# Reading the Interface of a Helical Minibinder on a Nocardia Carrier Protein

The target is a phosphopantetheine-binding protein from Nocardia, possibly one domain of a longer chain. Proteins of this family carry a phosphopantetheine group, usually attached to a conserved serine.

Target sequence: MAGIHEQLTALFVEDLRIERSRITPQTHLVADLGFDSLAFKITLSSIEARFAVKPPEQAAMECTTFDELALLVEECVRAQGVDRSVEPDAG

The binder is a 64-residue minibinder whose contacts come from a loop and two helices.

Starting binder sequence: DNSAANLSGESIDIFESIFKRIFNELYEANGGESLSDEEEREIKIEAWEAAKPEFRKVIAAMKA

Computed backbone of the complex, before any changes:
């Protein structure tokens, strides 16, 4: 948990050029950081690049705060890391 | 074809469009430029929450 939040913070700082001090669990992506469609697209691309997961766009857009987005990424990483990262013959 | 909500970024653009419309309506209804930063923030949050159900309806209609 703490690892994903820290990594997502770094993503925001490095890829979106957001000051680290403005990133808290309660930070509202749109209301506080002014995210527009481009910022969300960059964020999702960076998440895929850094975490090797591809969160559904609808789920990502429903994340209101930084913490909610981080939790979505954690769920995606956890689901991927359990197994089943290859062919669907794990029956 | 994949020009629908599943294409890279289209659903994000749709959400932003809905959000901006609702935000502008609330912003003007509540005083516009005379709003404090905190009041504007609260209106953005309200608009964001209101945009979610409309977004879901639009996406569902595109999938139908």
């Amino acid at each position: 948990m703490a690892g994903i939040h820290e990594q997502l913070t770094a993503l925001f700082v490095e890829d979106l050029r957001i000051e680290r001090s403005r990133i808290t669990p309660q930070t509202h992506l749109v209301a506080d950081l002014g995210f527009d469609s481009l910022a969300f697209k960059i964020t999702l691309s960076s998440i895929e690049a850094r975490f090797a997961v591809k969160p559904p766009e609808q789920a990502a857009m429903e994340c209101t705060t930084f913490d909610e987005l981080a939790l979505l990424v954690e769920e995606c990483v956890r689901a991927q890391g359990v197994d089943r990262s290859v062919e669907p013959d794990a029956g | 074809d994949n020009s629908a909500a599943n294409l890279s970024g289209e659903s994000i653009d749709i959400f932003e469009s809905i959000f901006k419309r609702i935000f502008n309506e609330l912003y003007e209804a509540n005083g516009g430029e005379s709003l404090s930063d905190e009041e504007e923030r609260e209106i953005k949050i309200e608009a964001w929450e209101a945009a979610k159900p409309e977004f879901r309806k639009v996406i569902a209609a595109m999938k139908a």

All the structures, and every verdict of better or worse, were inferred by computer from predicted complexes; nothing here was measured.

## The site

The target offers a mixed surface. Its hydrophobic part includes Val30, Ala31, Phe40 and Met61. Around that lie acidic residues (Asp32, Asp36, Glu57, Glu62), basic ones (Lys41, Lys54) and polar ones such as Ser37, Gln58 and Thr64.

In the starting model, the binder's helix 1 set Ile12, Phe15 and Phe19 against the hydrophobic surface, while its Asp13 paired with the target's Lys41. Helix 2 added Trp48 and Phe55, along with charged residues: the binder's Arg41 faced the target's Asp32, and its Arg56 faced Glu62. Each variant below is compared with the parent sequence, meaning the best design up to that point.

## The loop and the hydrophobic patch near Val30

One variant combined four mutations, G9H, F19Y, R41N and I45V. It ranked worse, so the parent sequence stayed as it was. His9 kept the loop's backbone hydrogen bond to the target's Glu57 and added packing on Lys41, and Tyr19 still packed on Val30. On helix 2, Asn41 lost the salt bridge to Asp32, and Val45 no longer reached His28. The lost charge pair is a plausible cause, but the four mutations cannot be separated.

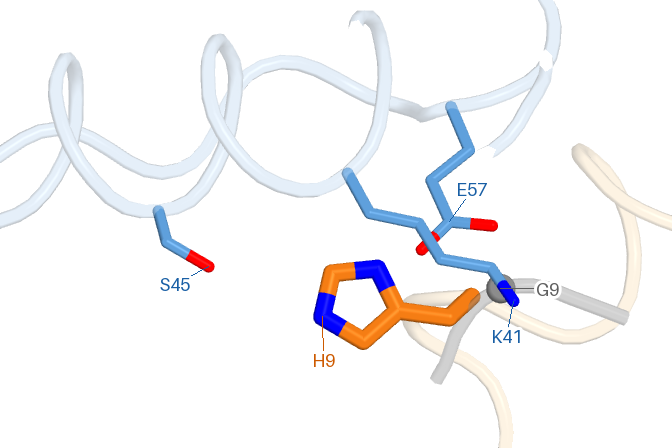
G9H with the target's Lys41, Ser45 and Glu57; the old side chain is gray, the new one orange and the target residues blue. Throughout, dashed lines are the polar contacts of just the one model drawn; the text counts only contacts that most of the models share.

The next variant paired F19Y with W48F. This one ranked better, and both mutations were carried forward. Tyr19 held the same packing on Val30 as Phe19 had. Trp48 had packed on Val30, Phe40, Met61 and Thr64 and hydrogen-bonded to Thr64; the smaller Phe48 packed on Val30, Cys63 and Thr64 without that bond. Perhaps a smaller ring suited this spot, though the variant doesn't show which mutation helped.

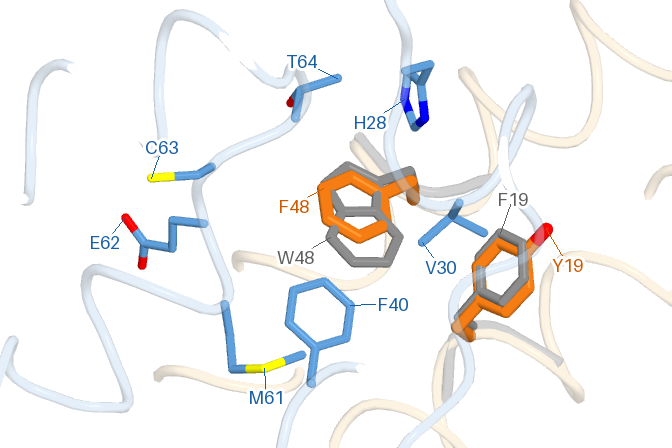
W48F and F19Y, with target residues including Val30, Phe40, Met61, Cys63 and Thr64.

## The charged and polar edge at Glu62 and Thr64

E16R, K52R, R56F and I59Y were then made together, and the variant ranked far worse. The model could not place the binder with confidence, so there were no new contacts to read. In the parent sequence, Glu16 sat near the target's Asp36 and hydrogen-bonded to Ser37, Lys52 and Arg56 both engaged Glu62, and Ile59 touched Gln58 only lightly. R56F removed a positive charge facing Glu62, which may have hurt, but any of the four could be responsible.

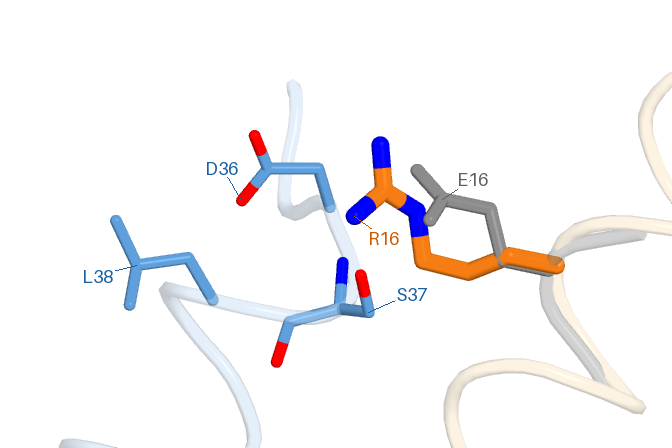
E16R laid onto the parent sequence's pose, with the target's Asp36, Ser37 and Leu38.

K52F, tested alone, ranked worse. Lys52 had packed on Glu62 while its side chain hydrogen-bonded to that residue's backbone and to Thr64. Phe52 packed on Met61 and Glu62 but made neither bond, and the neighbouring Glu49 lost its own bond to Thr64. The likeliest reading is that hydrophobic contact did not make up for the lost polar ones.

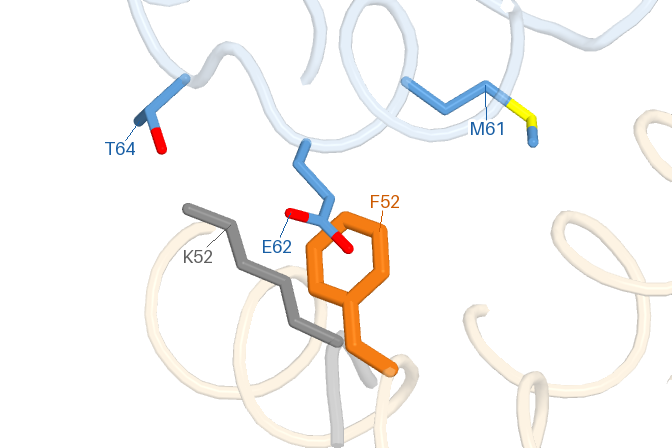
K52F with the target's Met61, Glu62 and Thr64.

## The acidic corner at Asp32

R41Y, another single mutation, ranked about the same, and the parent sequence kept its arginine. Arg41 had packed on Asp32 and formed a salt bridge with it. Tyr41 gave up the charge pair but hydrogen-bonded to His28 and Asp32 and packed on Ala31 and Asp32. It seems the new polar and packing contacts roughly balanced the lost charge.

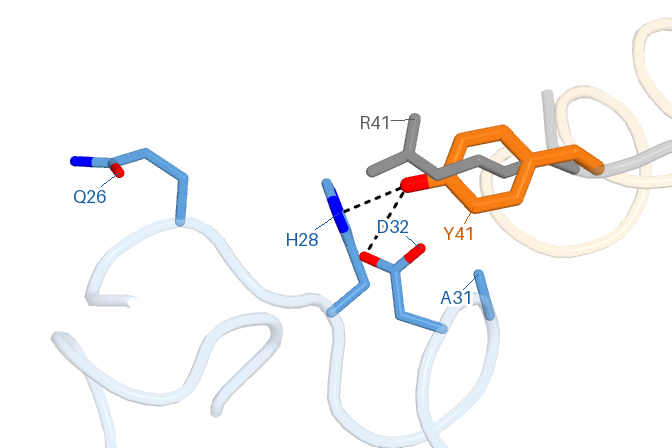
R41Y with the target's Gln26, His28, Ala31 and Asp32.

A variant with R41Q and K52R ranked far worse. Again the predicted pose was too uncertain to interpret. Glutamine has no charge to offer Asp32, whereas K52R kept a positive charge near Glu62. That makes the loss at position 41 a reasonable suspect, but no more than that, since the two mutations came together.

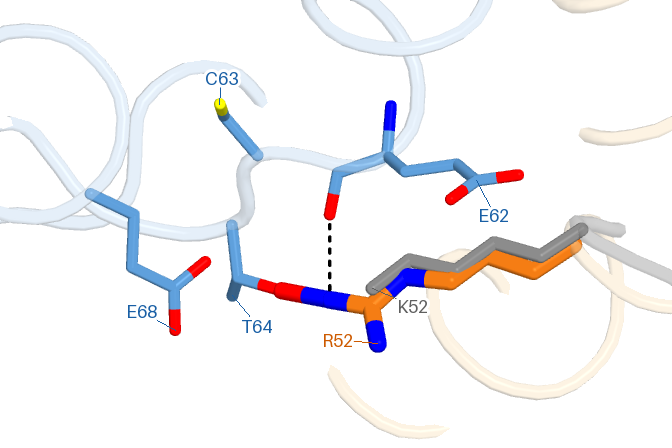
K52R with the target's Glu62, Cys63, Thr64 and Glu68.

## Around Asp36 and Ser37

E16M ranked better and became part of the parent sequence. Glu16 had packed on Asp36 and Ser37 and hydrogen-bonded to Ser37, but its negative charge sat close to that of Asp36. Met16 gave up the bond, kept the packing and extended it to Phe40. Relief from the like charges, together with the added hydrophobic contact, probably explains the gain. It came even though the binder's Ser8 lost a hydrogen bond to Glu57.

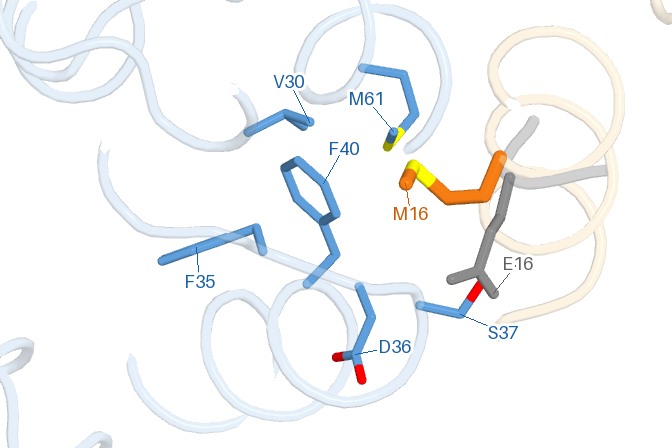
E16M with target residues including Asp36, Ser37, Phe40 and Met61.

M16H, at the same position, ranked worse. His16 still packed on Asp36 and Ser37 but no longer reached Phe40, and the backbone hydrogen bond from the binder's Gly9 to Glu57 disappeared. The more polar histidine was probably a poorer partner for the hydrophobic part of this spot.

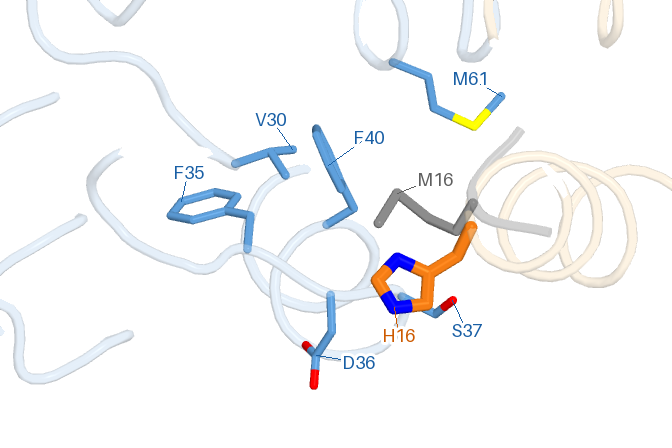
M16H with target residues including Asp36, Ser37, Phe40 and Met61.

## Along helix 2, from His28 to Glu62

I45L ranked worse. Isoleucine and leucine are the same size and equally greasy, differing only in where the side chain branches, and both packed on His28 and Ala31. The listed contacts therefore don't explain the drop; a difference in fit is possible.

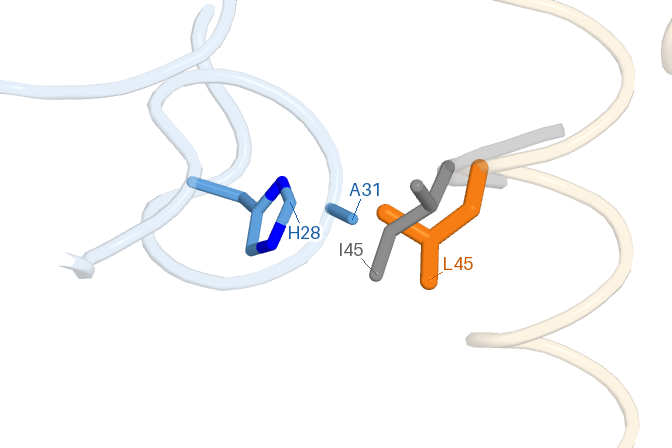
I45L with the target's His28 and Ala31.

K52H ranked far worse. His52 still packed on Glu62 but lost the side-chain hydrogen bonds to that residue's backbone and to Thr64. Two more bonds went with them, Glu49 to Thr64 and the Gly9 backbone to Glu57. Histidine is shorter than lysine and often uncharged, so it was probably a weak replacement beside an acidic residue.

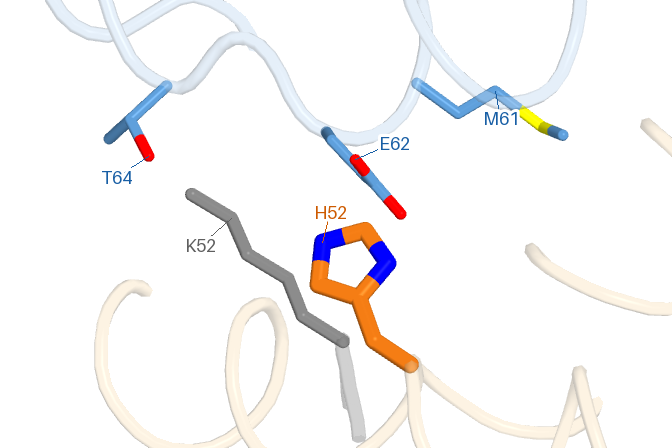
K52H with the target's Met61, Glu62 and Thr64.

R56E reversed a charge, and the variant ranked far worse. Arg56 had formed a salt bridge with the target's Glu62. Glutamate would put a second negative charge there, and repulsion is the natural inference. The model gave no trustworthy placement for the variant, so its contacts could not confirm this.

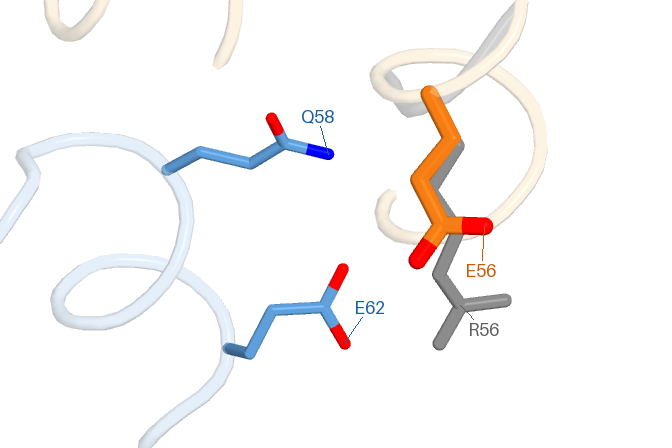
R56E laid onto the parent sequence's pose, with the target's Gln58 and Glu62.

## The hydrophobic centre and the loop beside it

I12F ranked worse, although it looked busy on paper. Ile12 had packed on Ser37, Phe40, Lys41, Glu57 and Met61. Phe12 kept all of those except Glu57, added Leu44, and made a backbone hydrogen bond to Ser37. The binder's Ser11 also gained a bond to Glu57, while Ile45 lost its packing on Ala31. The larger ring may have disturbed the fit nearby, but the contact list alone doesn't account for the result.

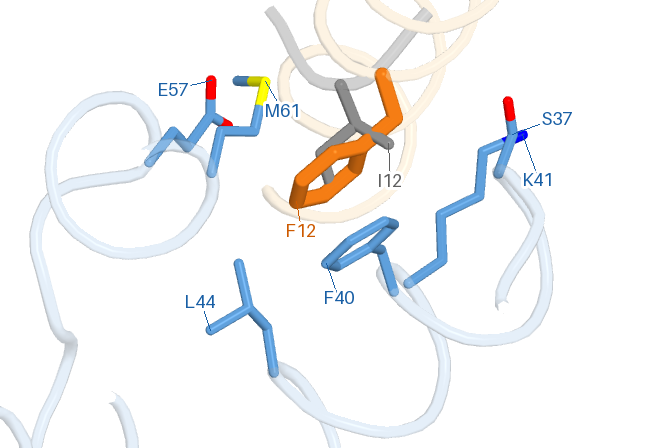
I12F with the target's Ser37, Phe40, Lys41, Leu44, Glu57 and Met61.

F48W brought back the tryptophan of the starting sequence, and it ranked worse. Trp48 packed on Val30, Phe40, Met61 and Thr64, while Phe48 had packed on Val30, Cys63 and Thr64. More hydrophobic partners did not mean a better rank. As this mutation was tested alone, it suggests that the bulkier indole was a poorer fit here.

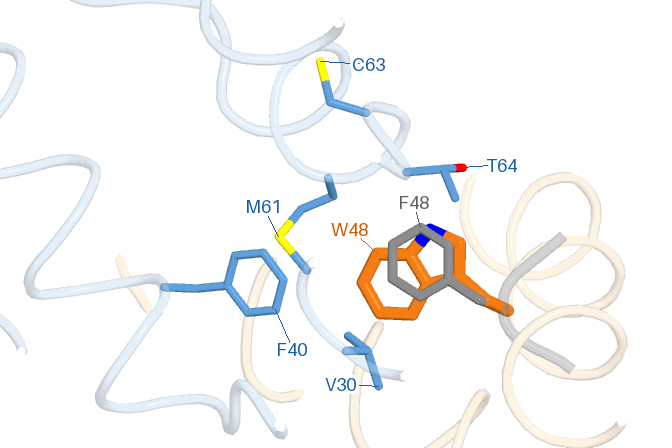
F48W with the target's Val30, Phe40, Met61, Cys63 and Thr64.

S8Q and M16V were tried together, and the variant ranked worse. Gln8 made only the same slight contact with Glu57 that Ser8 had made. Val16 packed on Ser37 alone, losing Asp36 and Phe40, while Ser11 gained a hydrogen bond to Glu57. Valine's shorter side chain is the likelier culprit, though the pairing leaves that unproven.

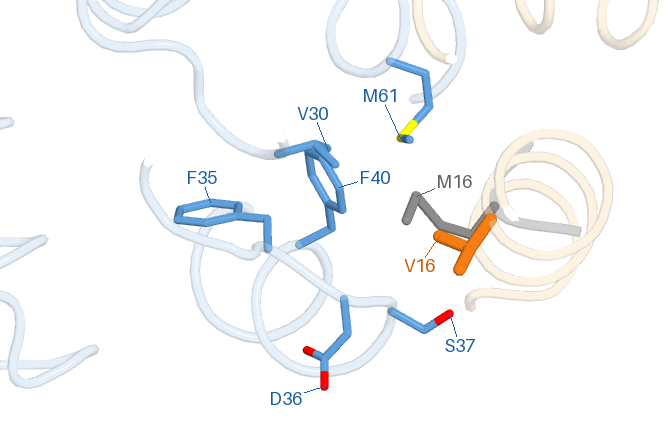
M16V with target residues including Asp36, Ser37, Phe40 and Met61.

S8E ranked better and was carried forward. Ser8 had done little beyond grazing Glu57. Glu8 formed a salt bridge with the target's Lys54, although it also sat near the like charge of the target's Glu48. The new pairing of opposite charges probably outweighed that repulsion.

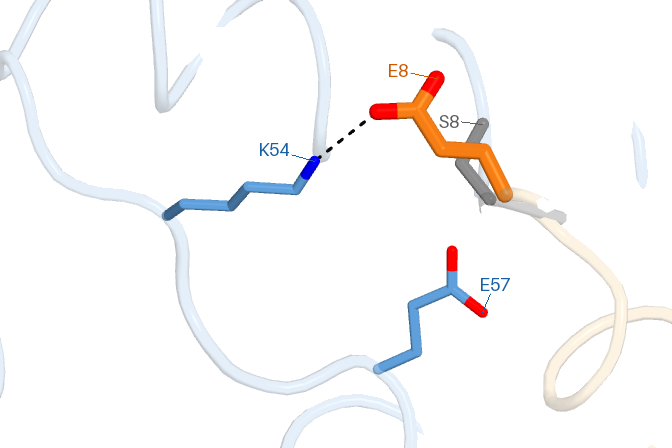
S8E with the target's Lys54 and Glu57.

## Helix 2, from Lys44 to Phe55

K52R and F55Y were made together, and the variant ranked far worse. On paper, little had changed: Arg52 repeated lysine's packing and hydrogen bonds at Glu62 and Thr64, and Tyr55 still packed on Gln58 and Met61. The binder's Lys63 even gained a bond to Gln58. Against that, Glu49 lost its bond to Thr64 and Phe48 its packing on Cys63. These modest shifts don't explain so large a drop, and neither mutation can be singled out.

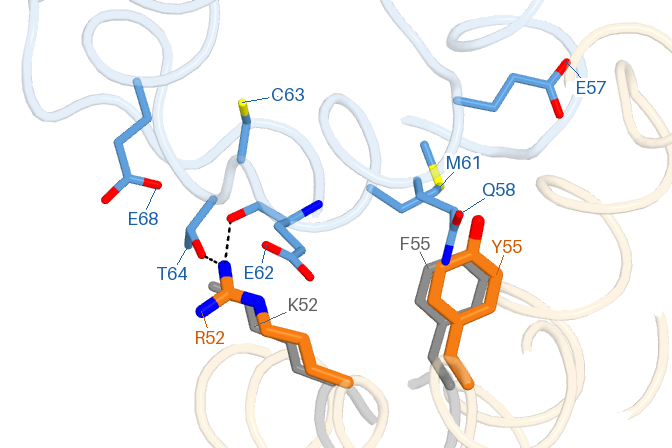
K52R and F55Y, with target residues including Gln58, Met61, Glu62 and Thr64.

K44M ranked worse. Lys44 and Met44 both packed on Ala31, so the contacts offer no explanation. The mutation did remove a positive charge from a binder facing several acidic residues, which may have mattered.

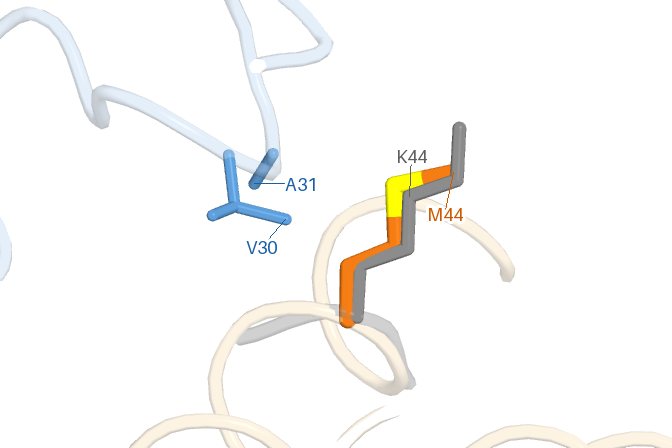
K44M with the target's Val30 and Ala31.

I45S and F55R together ranked far worse. Ser45 made only faint contact with His28 and Ala31, where Ile45 had packed on both. Arg55 hydrogen-bonded to the backbone of Gln58 and still packed on that residue, but lost Met61. Ser11 gained a bond to Glu57 as the Gly9 backbone lost one. Both mutations put polar side chains where hydrophobic ones had been, a likely cause that can't be divided between them.

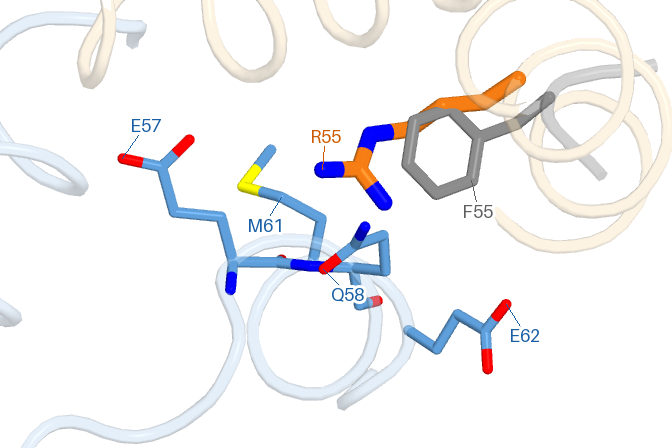
F55R with the target's Glu57, Gln58, Met61 and Glu62.

## Val30 again, and the chain ends

The next variant carried D1H, N2P, F48V and K63Q. It ranked better, and all four mutations were kept. Residues 1 and 2 had no steady contact with the target before or after. Val48 packed only on Val30, giving up Cys63 and Thr64, while Gln63 brushed Gln58, where Lys63 had made no lasting contact. With fewer contacts at position 48, the list doesn't explain the gain, and no single mutation can claim it.

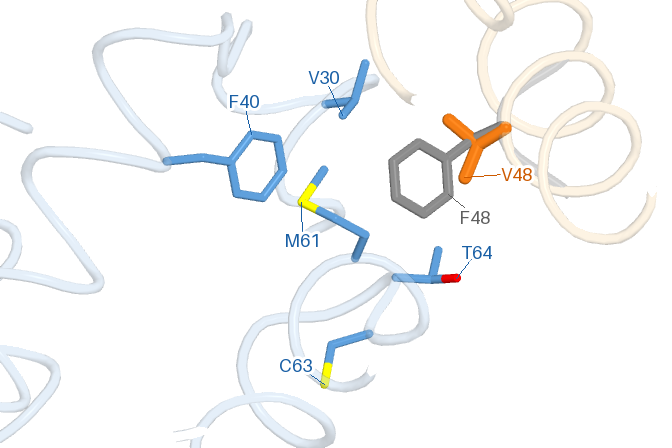
F48V with the target's Val30, Phe40, Met61, Cys63 and Thr64.

## The complete design

That variant was the best overall, and it ranked far better than the starting sequence. It carried D1H, N2P, S8E, E16M, F19Y, W48F followed by F48V, and K63Q, and the model placed it with confidence.

Best binder sequence: HPSAANLEGESIDIFMSIYKRIFNELYEANGGESLSDEEEREIKIEAVEAAKPEFRKVIAAMQA

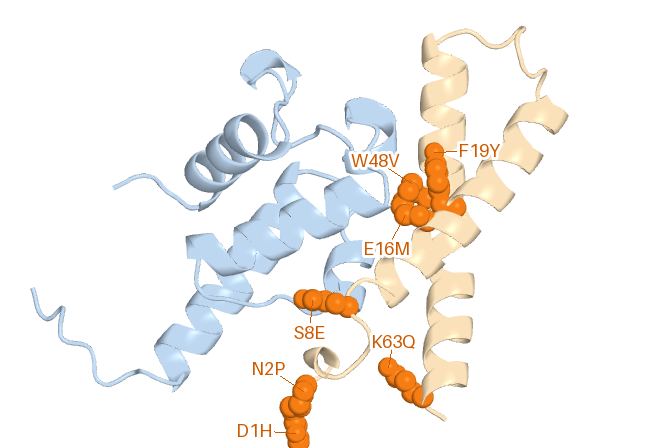
The whole final complex, with the target in pale blue, the binder in pale orange and the side chains that differ from the start as orange spheres.

## What this target wants from a binder

The predictions favor a hydrophobic centre of fitted rather than maximal size. Position 12 did better with isoleucine than with phenylalanine, and position 45 better with isoleucine than with leucine; valine and serine at 45 appeared only in poorer combinations. At position 48, tryptophan ranked below phenylalanine when tested alone. Valine sits there in the best design, but its own share of that gain is unknown. Position 55 is best left as phenylalanine, with the caution that tyrosine and arginine were tried only alongside other mutations.

Near Asp36, Ser37 and Phe40, position 16 favored methionine, a long, uncharged, hydrophobic side chain. Glutamate and histidine each ranked lower in direct comparisons, while valine and arginine fell short only in mixed variants.

Charge should complement the target. Lysine at position 52 is the clearest case: phenylalanine and histidine both ranked lower alone, and every variant containing arginine there did far worse, though arginine was never isolated. Arginine at 56 suits Glu62, and glutamate there should be avoided. Glutamate at position 8 can pair with Lys54. Arginine at 41 suits Asp32, but tyrosine did about as well. Lysine at 44 was preferred to methionine, for reasons the contacts leave open.

Finally, counting contacts is a poor guide on this surface. Some variants gained partners and ranked worse, while others lost them and ranked better. The predictions favor matching charge and size at each position, and testing mutations singly wherever the cause matters.